A tyrosine on one of the target's strands is the most distinctive residue at this site, offering both a flat ring and a polar hydroxyl. The target is L-2-amino-thiazoline-4-carboxylic acid hydrolase from Chloroflexota, and the binder is a helical minibinder of 88 residues. Every structure and outcome here is a computer prediction, not a measurement.

Target sequence: MSRIGERRRRLALRFPFAKAVEKFRSVCLKRDDYDPATTFVWGQMMAMGVLRILEAVEKRFGADGQEVCRRAINDLGREVFLDMAADVDIPADLSGIEVASLIASWINEVLYASIEEPFIRSEDEAGFHILYCPHQDVYRPFDCRVQRYFVEGIMQAARELWGERGKFDAFFHYSIPQGHDTCLFEMKTGRGETDAWRQYSEELQRRALERIKHGKREKGWWR

Starting binder: MSKQQKRILEYIIREAKEYGISKEKVLKIKRLIKELFEKDVGTPIEGLFKFLILKLLLEEIRDIASGKESSEGYNSISELVSKYLKES

The two are predicted to dock like this:
Amino acid sequence: MSRIGERRRRLALRFPFAKAVEKFRSVCLKRDDYDPATTFVWGQMMAMGVLRILEAVEKRFGADGQEVCRRAINDLGREVFLDMAADVDIPADLSGIEVASLIASWINEVLYASIEEPFIRSEDEAGFHILYCPHQDVYRPFDCRVQRYFVEGIMQAARELWGERGKFDAFFHYSIPQGHDTCLFEMKTGRGETDAWRQYSEELQRRALERIKHGKREKGWWR
Amino acid sequence: MSKQQKRILEYIIREAKEYGISKEKVLKIKRLIKELFEKDVGTPIEGLFKFLILKLLLEEIRDIASGKESSEGYNSISELVSKYLKES
């Protein structure tokens, strides 16, 4: 029986920015008159700011600009995960696929504040559905690339910390902004390479450049 | 309810049952979530606030399972949902 709270205890990472989180809990979240919508508004505004900067850079510099943004977001994902996993060892009783699935639960619940439904399909395959994403009503399909770039950095950090035990491939199949009922991600271990993830990331980059070159506009808050 | 809302409801109810929450409380949770989903949503920010309420409810369900058998957590969430439903 795997429950979300019980799942995260099996790989006991921590919230990143721990001092700031502790202060936020004591100053804001304990107040009877604190409105949590304030925090969601701030988070949405920051996400929109990142997306607007990405689009501006991509429009001005094309593929080179996208690559600069991707690497910057990779670096942040790497730094955040190293913070979350500082001095953490993988329990001996966890398989590679269980480690991948637990990392995903930390990402989905803590970093992206989403509701996830995880599953393990086999010894070397797992995945999850995102049942609700805070950004689902604002993001366009391509905007989800920000999460993918963060995940790339997180995967780098996991390999740096834990070698083969932190190594997995990730696949993004579809998303709520594309019109689906959920987002679907899958993970595999035992491969060593992230060919499908790399190909998918390159396809997203190509689509973004195509949008810019053809002047396509999509409905959204920046229109 | 949309397909997404039905799937979220089904997931939360399954979690509640797996944690051994009583049938009576499961029915109350189901009713509260249905009322939350039926409330008119005027902006994306309102959708985000509903999401926060859903996450808090799921966390309280898990807290009950971890040996906290009191209805205090459930009552808090019930009060939060009621406050939200009245303030729109």
């Amino acid at each position: 029986m795997s429950r979300i709270g019980e799942r995260r205890r099996r790989l006991a990472l921590r919230f990143p920015f721990a001092k700031a989180v502790e202060k936020f809990r004591s100053v804001c979240l304990k107040r009877d008159d604190y409105d949590p919508a304030t925090t969601f508004v701030w988070g949405q505004m920051m996400a929109m700011g990142v997306l607007r900067i990405l689009e501006a850079v991509e429009k001005r510099f094309g593929a080179d600009g996208q690559e600069v943004c991707r690497r910057a977001i990779n670096d942040l994902g790497r730094e955040v995960f190293l913070d979350m996993a500082a001095d953490v060892d993988i329990p001996a009783d966890l398989s590679g696929i269980e480690v991948a699935s637990l990392i995903a639960s930390w990402i989905n619940e803590v970093l992206y504040a989403s509701i996830e439904e995880p599953f393990i399909r086999s010894e070397d395959e797992a995945g999850f559905h995102i049942l609700y994403c805070p950004h689902q009503d604002v993001y366009r399909p391509f905007d989800c690339r920000v999460q993918r770039y963060f995940v790339e950095g997180i995967m780098q950090a996991a390999r740096e910390l834990w070698g083969e035990r932190g190594k997995f491939d990730a696949f993004f199949h579809y998303s709520i902004p594309q019109g689906h009922d959920t987002c679907l991600f899958e993970m595999k271990t035992g491969r060593g390479e992230t060919d499908a993830w790399r190909q998918y990331s390159e396809e997203l980059q190509r689509r973004a450049l195509e949008r810019i070159k053809h002047g396509k506009r999509e409905k959204g808050w920046w229109r | 309810m949309s397909k997404q809302q039905k799937r979220i409801l089904e997931y939360i109810i399954r979690e509640a049952k797996e944690y051994g929450i009583s049938k009576e409380k499961v029915l109350k949770i189901k009713r509260l979530i249905k009322e939350l989903f039926e409330k008119d949503v005027g902006t994306p920010i309102e959708g985000l606030f509903k999401f926060l309420i859903l996450k808090l409810l799921l966390e309280e369900i898990r807290d009950i399972a971890s040996g906290k058998e009191s209805s205090e957590g459930y009552n808090s969430i019930s009060e939060l949902v009621s406050k939200y439903l009245k303030e729109s």

Each design makes replacements in the best binder so far, which I'll call the incumbent.

The binder with K3H, R7L and F49R is a weaker predicted hit than the incumbent. Its first helix gives up two positive charges, while its third trades an aromatic ring for a charged side chain. Neither version docks reliably, so there are no trustworthy contacts to explain the drop.

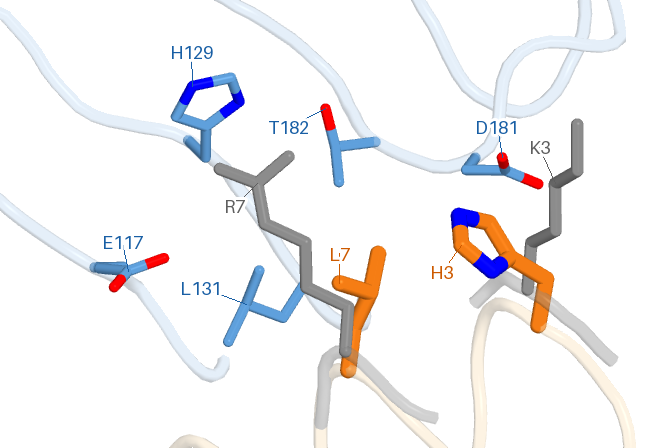
R7L and K3H, with old side chains in gray, new ones in orange, and target residues including Glu117, Leu131 and Asp181 in blue. Each close-up shows one of several predicted models, with close polar atoms joined by dashes; a bond that most other predictions lack is treated as absent in the text.

When Q4M and I45L are introduced, predicted binding declines. Methionine removes a hydrogen-bonding amide from the binder's first helix, and leucine changes the branching of a loop side chain. The placement is still uncertain, and so is the cause.

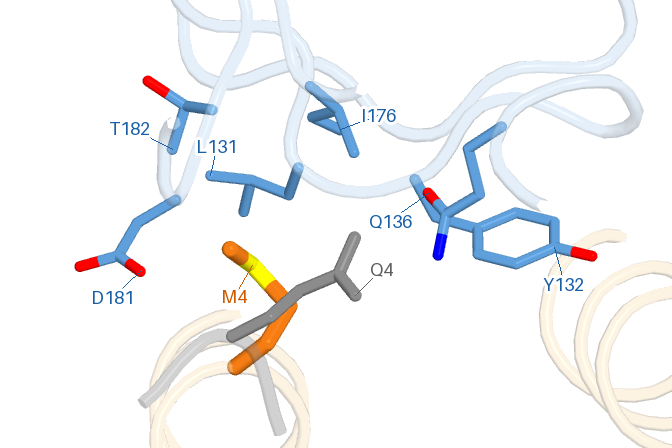
Q4M with target residues including Leu131, Tyr132 and Gln136.

What I8V and F49Y produce is essentially unaltered predicted binding. Both are modest changes, one carbon fewer in the first helix and an added hydroxyl in the third. The binder still has no settled position, and the starting sequence stays.

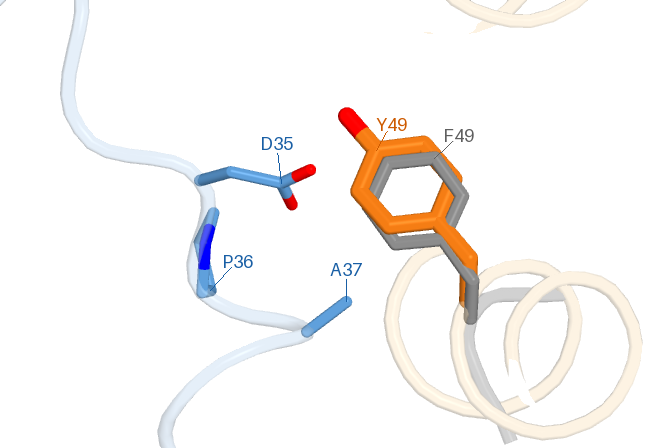
F49Y with the target's Asp35, Pro36 and Ala37.

With Q4W, E15W, K55H and R62Q, the modelled complex is weaker. This design adds two bulky rings to the first helix and removes two positive charges from the third. Without a dependable model of either complex, I can't say which matters.

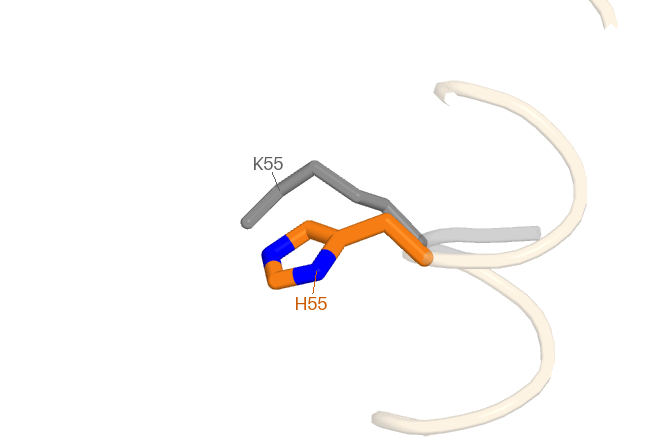
K55H, with the old binder laid onto the new pose and no target residue near enough to draw.

Next, Y19N with L48P: predicted binding improves over the incumbent. The binder now docks convincingly. Its Pro48, near the start of the third helix, rests against the target's Phe40, while its Asn19 makes no lasting contact. Proline is tolerated in a helix's first turn and sits well against aromatic rings, which may explain the gain, though neither replacement is tested alone. Both carry forward.

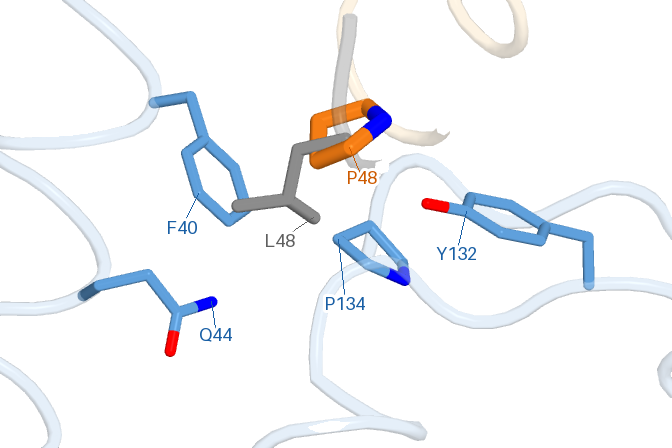
L48P with the target's Phe40, Gln44, Tyr132 and Pro134.

After P44K, G47K and F49Y, the binder is expected to bind tighter. In its third helix, Gly47 only grazes the target's Tyr132, whereas Lys47 reaches the target's Asp137 and forms a salt bridge. That charge pairing is the likeliest contributor, since binder position 44 stays out of steady contact and either ring at 49 lies against the target's Pro36. All three replacements are kept.

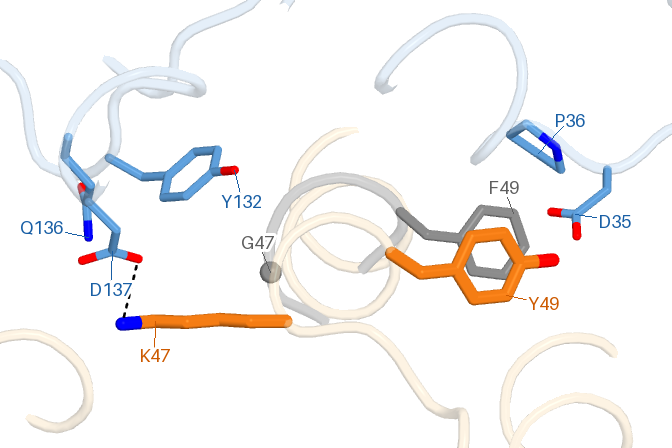
F49Y and G47K with target residues including Pro36, Tyr132 and Asp137.

The design with Q4L, R7Q and F51I is a far weaker predicted hit. In the incumbent, Gln4 hydrogen-bonds to the target's Gln136 and Leu131 backbone, Arg7 pairs with the target's Glu117 while lying against Leu131, and Phe51 meets the target's Tyr132. The replacements remove the amide, the charge and the ring together, and reliable docking disappears. Any of these losses could be responsible.

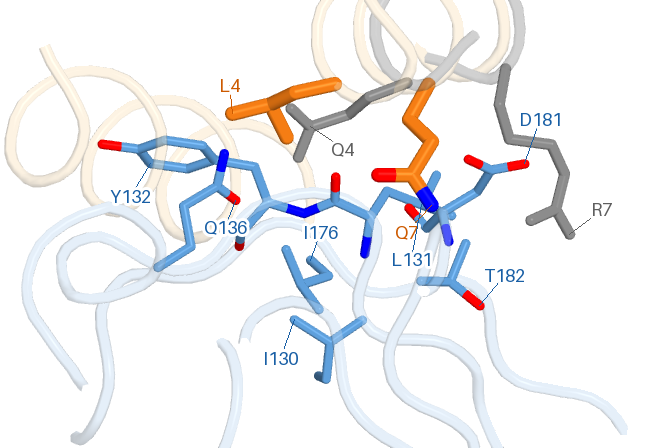
Q4L and R7Q laid onto the earlier design's pose, with target residues including Leu131, Tyr132 and Gln136.

When E46M, Y49N and L52F go into the incumbent, predicted binding declines. Beforehand, the binder's Tyr49 and Leu52 both touch the target's Pro36, and its Glu46 has no regular partner. Afterwards the binder cannot be placed with confidence. A small polar asparagine may cover that proline poorly compared with a ring, but the other replacements could share the blame.

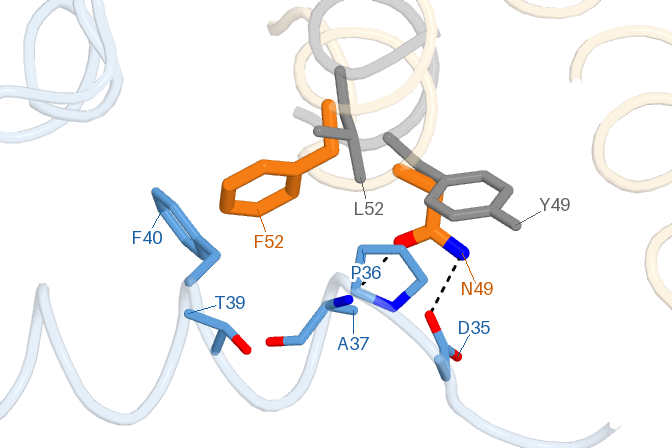
Y49N and L52F with target residues including Pro36, Ala37 and Phe40.

R7K and K55R together produce much weaker predicted binding. The incumbent's Lys55 hydrogen-bonds to the target backbone at Glu109 and Ser114 and leans on Ala113, while its Arg7 bridges to the target's Glu117. Both charges survive the swap, yet the docking becomes unreliable. I infer that geometry matters at one or both positions, since lysine's compact ammonium and arginine's flat guanidinium donate hydrogen bonds differently.

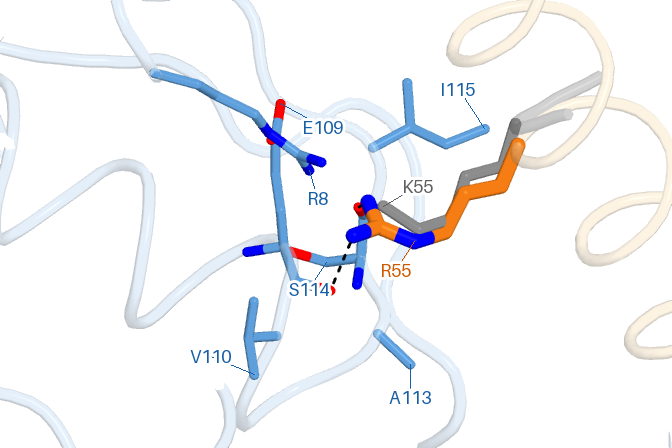
K55R with target residues including Glu109, Ala113 and Ser114.

Once K55E and R62K are introduced, the computed complex is far weaker, with no dependable placement. Glutamate at binder position 55 cannot donate hydrogen bonds to the target's backbone carbonyls, and it would bring negative charge near the target's Glu109. The binder also gives up Arg62, which pairs with that same glutamate and touches the target's Ile4. I suspect the charge reversal most, though it isn't isolated.

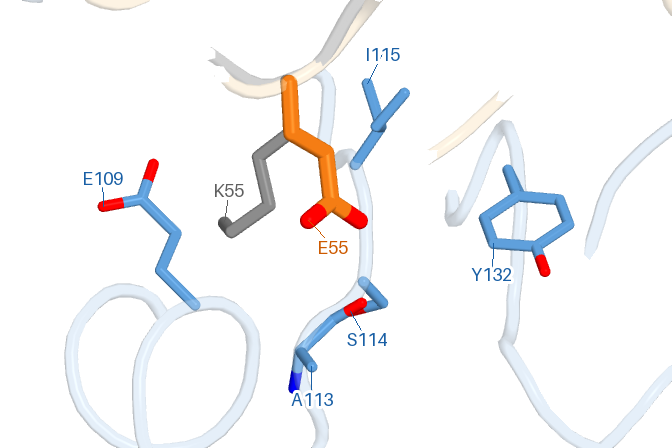
K55E with target residues including Glu109, Ser114 and Ile115.

Next, Q4Y, Y49L and F51Y: predicted binding deteriorates sharply, and the docking is again uncertain. A tyrosine is unlikely to reproduce the hydrogen bonds of the binder's Gln4. Leucine removes the ring beside the target's Pro36, and the new hydroxyl at binder position 51 may fit badly beside the target's Tyr132. The incumbent stays.

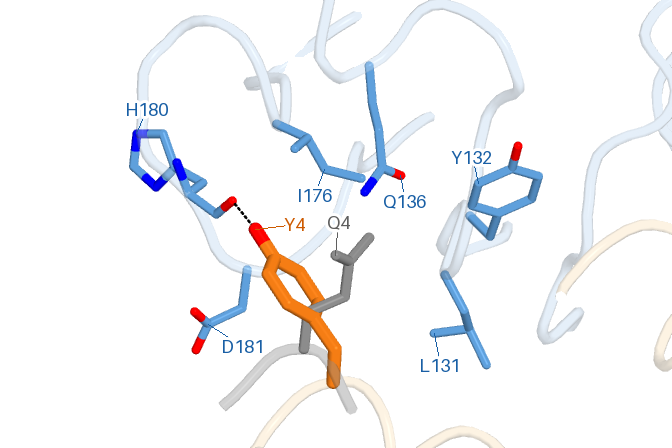
Q4Y with target residues including Leu131, Gln136 and His180.

After I8V, E46Q and L52Y, the binder is predicted to bind tighter. The partners are unchanged: binder position 8 touches the target's Leu131, position 52 touches the target's Pro36, and position 46 holds no contact. A smaller branched side chain or a broader ring may simply fit better, but the contacts don't settle it. This design becomes the incumbent.

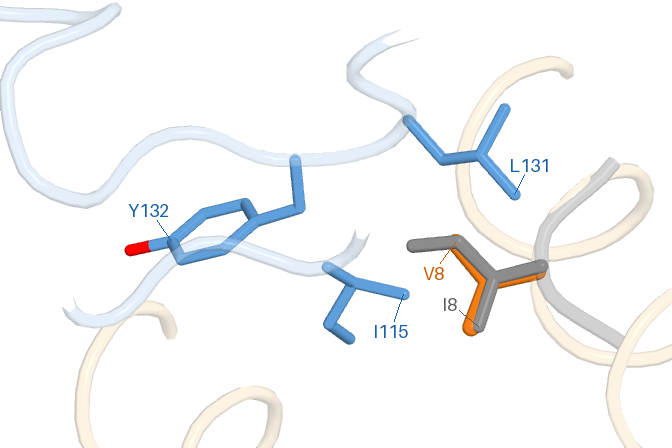
I8V with the target's Ile115, Leu131 and Tyr132.

The binder carrying V8I and K83E is a much weaker predicted hit. Its Ile8 meets the target's Leu131 just as valine does, and position 83, in its fourth helix, has no steady partner either way. Elsewhere, the binder's Lys47 loses its packing against the target's Tyr132. The extra carbon might nudge the docked helices, a cost that may not show before the binder has a settled position. The charge reversal could also act indirectly.

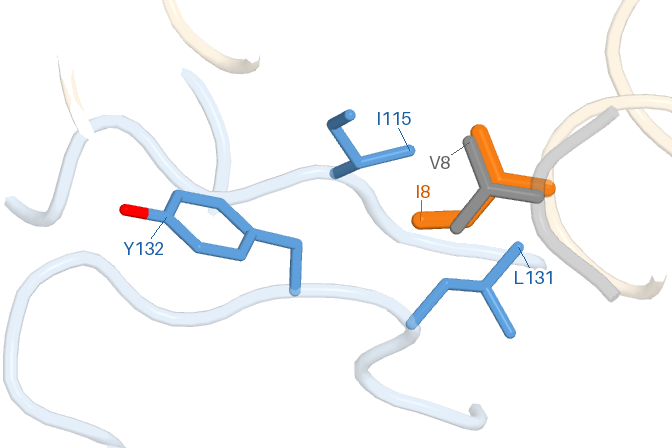
V8I with the target's Ile115, Leu131 and Tyr132.

When L27E, E59L, R62F and G73E are introduced, predicted binding improves. The incumbent's third helix puts Glu59 near the target's Glu109 and Arg62 near the target's Arg8, like charge against like in each case. Leu59 and Phe62 pack against those same residues instead, and the contact with the target's Ile4 remains. Exchanging repulsion for packing is a plausible reason, as binder positions 27 and 73 make no consistent contact.

The interface also shifts. The binder's Tyr11 and Ile45 gain contact with the target's Ile115 and Phe40 respectively, and its Thr43 hydrogen-bonds to the target's Asp35, while its Lys55 slips off the target's Ala113. All four replacements carry forward.

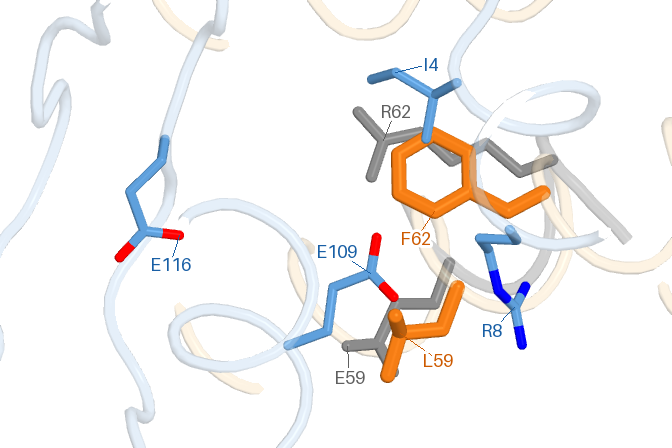
R62F and E59L with the target's Ile4, Arg8, Glu109 and Glu116.

What L54A and S76D produce is tighter predicted binding. The binder's Leu54 only brushes the target's Ile115, and neither Ala54 nor either residue at loop position 76 holds a contact. However, the binder's Val8 now reaches the target's Ile115, and its Tyr52 reaches the target's Phe40. Trimming the leucine may let those side chains settle closer, although S76D could contribute. Both are kept.

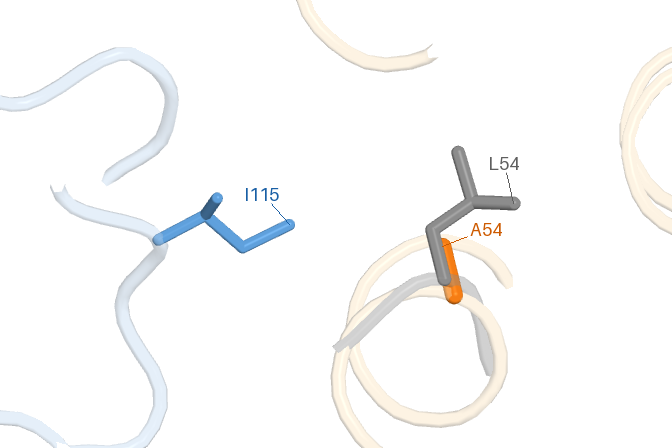
L54A with the target's Ile115.

With V41S, K44P and F62R, the modelled complex is weaker. The binder's Phe62 lies against the target's Arg8, whereas Arg62 forms a salt bridge with the target's Glu109 and a hydrogen bond to its Glu116 backbone. Meanwhile the binder's Tyr11 loses its own bond to that backbone, and its Lys47 comes off the target's Tyr132. The new polar contacts may not repay those losses. The two loop replacements make no steady contact but could alter the binder's shape.

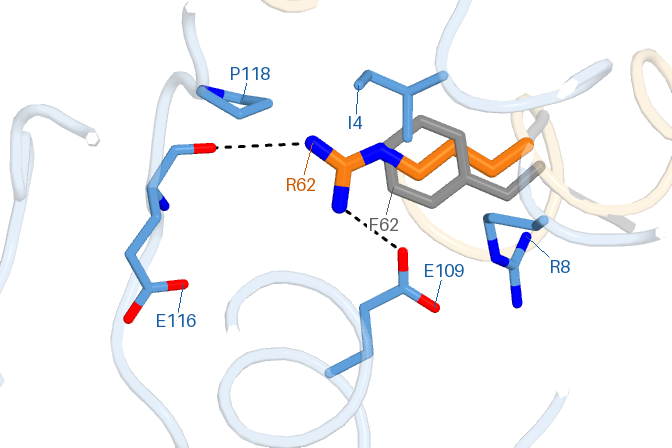
F62R with target residues including Arg8, Glu109 and Glu116.

The best design overall is therefore the one that adds L54A and S76D. It is predicted to bind far better than the start, with a confidently modelled interface, and it carries I8V, Y19N, L27E, P44K, E46Q, G47K, L48P, F49Y, L52Y, L54A, E59L, R62F, G73E and S76D.

Final binder: MSKQQKRVLEYIIREAKENGISKEKVEKIKRLIKELFEKDVGTKIQKPYKFYIAKLLLLEIFDIASGKESSEEYNDISELVSKYLKES

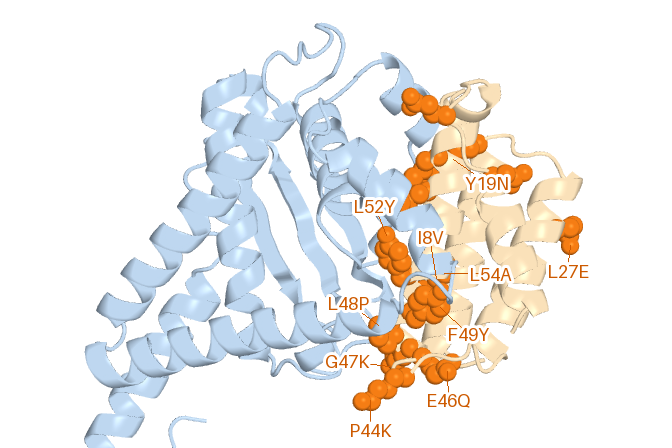
The whole final complex, with the target in pale blue, the binder in pale orange, and side chains that differ from the start as orange spheres.

So what does this target want? On the binder's first helix, the predictions favor a hydrophobic center with polar edges. Val8 and Tyr11 cover the target's Ile115 and Leu131, and Gln4 supplies an amide for the target's Gln136 and Leu131 backbone. The binder's Arg7 and Arg14 pair with the target's Glu117, and its Lys3 with the target's Asp181.

On the third helix, they favor lysine at 47 for the target's Asp137, phenylalanine at 51 for its Tyr132 and Ile115, and lysine at 55 for its backbone at Asn108, Tyr112 and Ser114. Proline at 48 and tyrosines at 49 and 52 suit the target's patch of Phe24, Cys28, Pro36 and Phe40. Further along, the favored binder has a small residue at 54, hydrophobic ones at 59 and 62, and an aspartate at 63 for the target's Arg25.

The predictions argue against putting like charges beside the target's Glu109 and Arg8, removing the ring at binder position 49, or disturbing the binder's Gln4, Arg7, Val8, Phe51 and Lys55, even conservatively. Because every design changes several residues at once, these preferences are better supported as a set than one by one.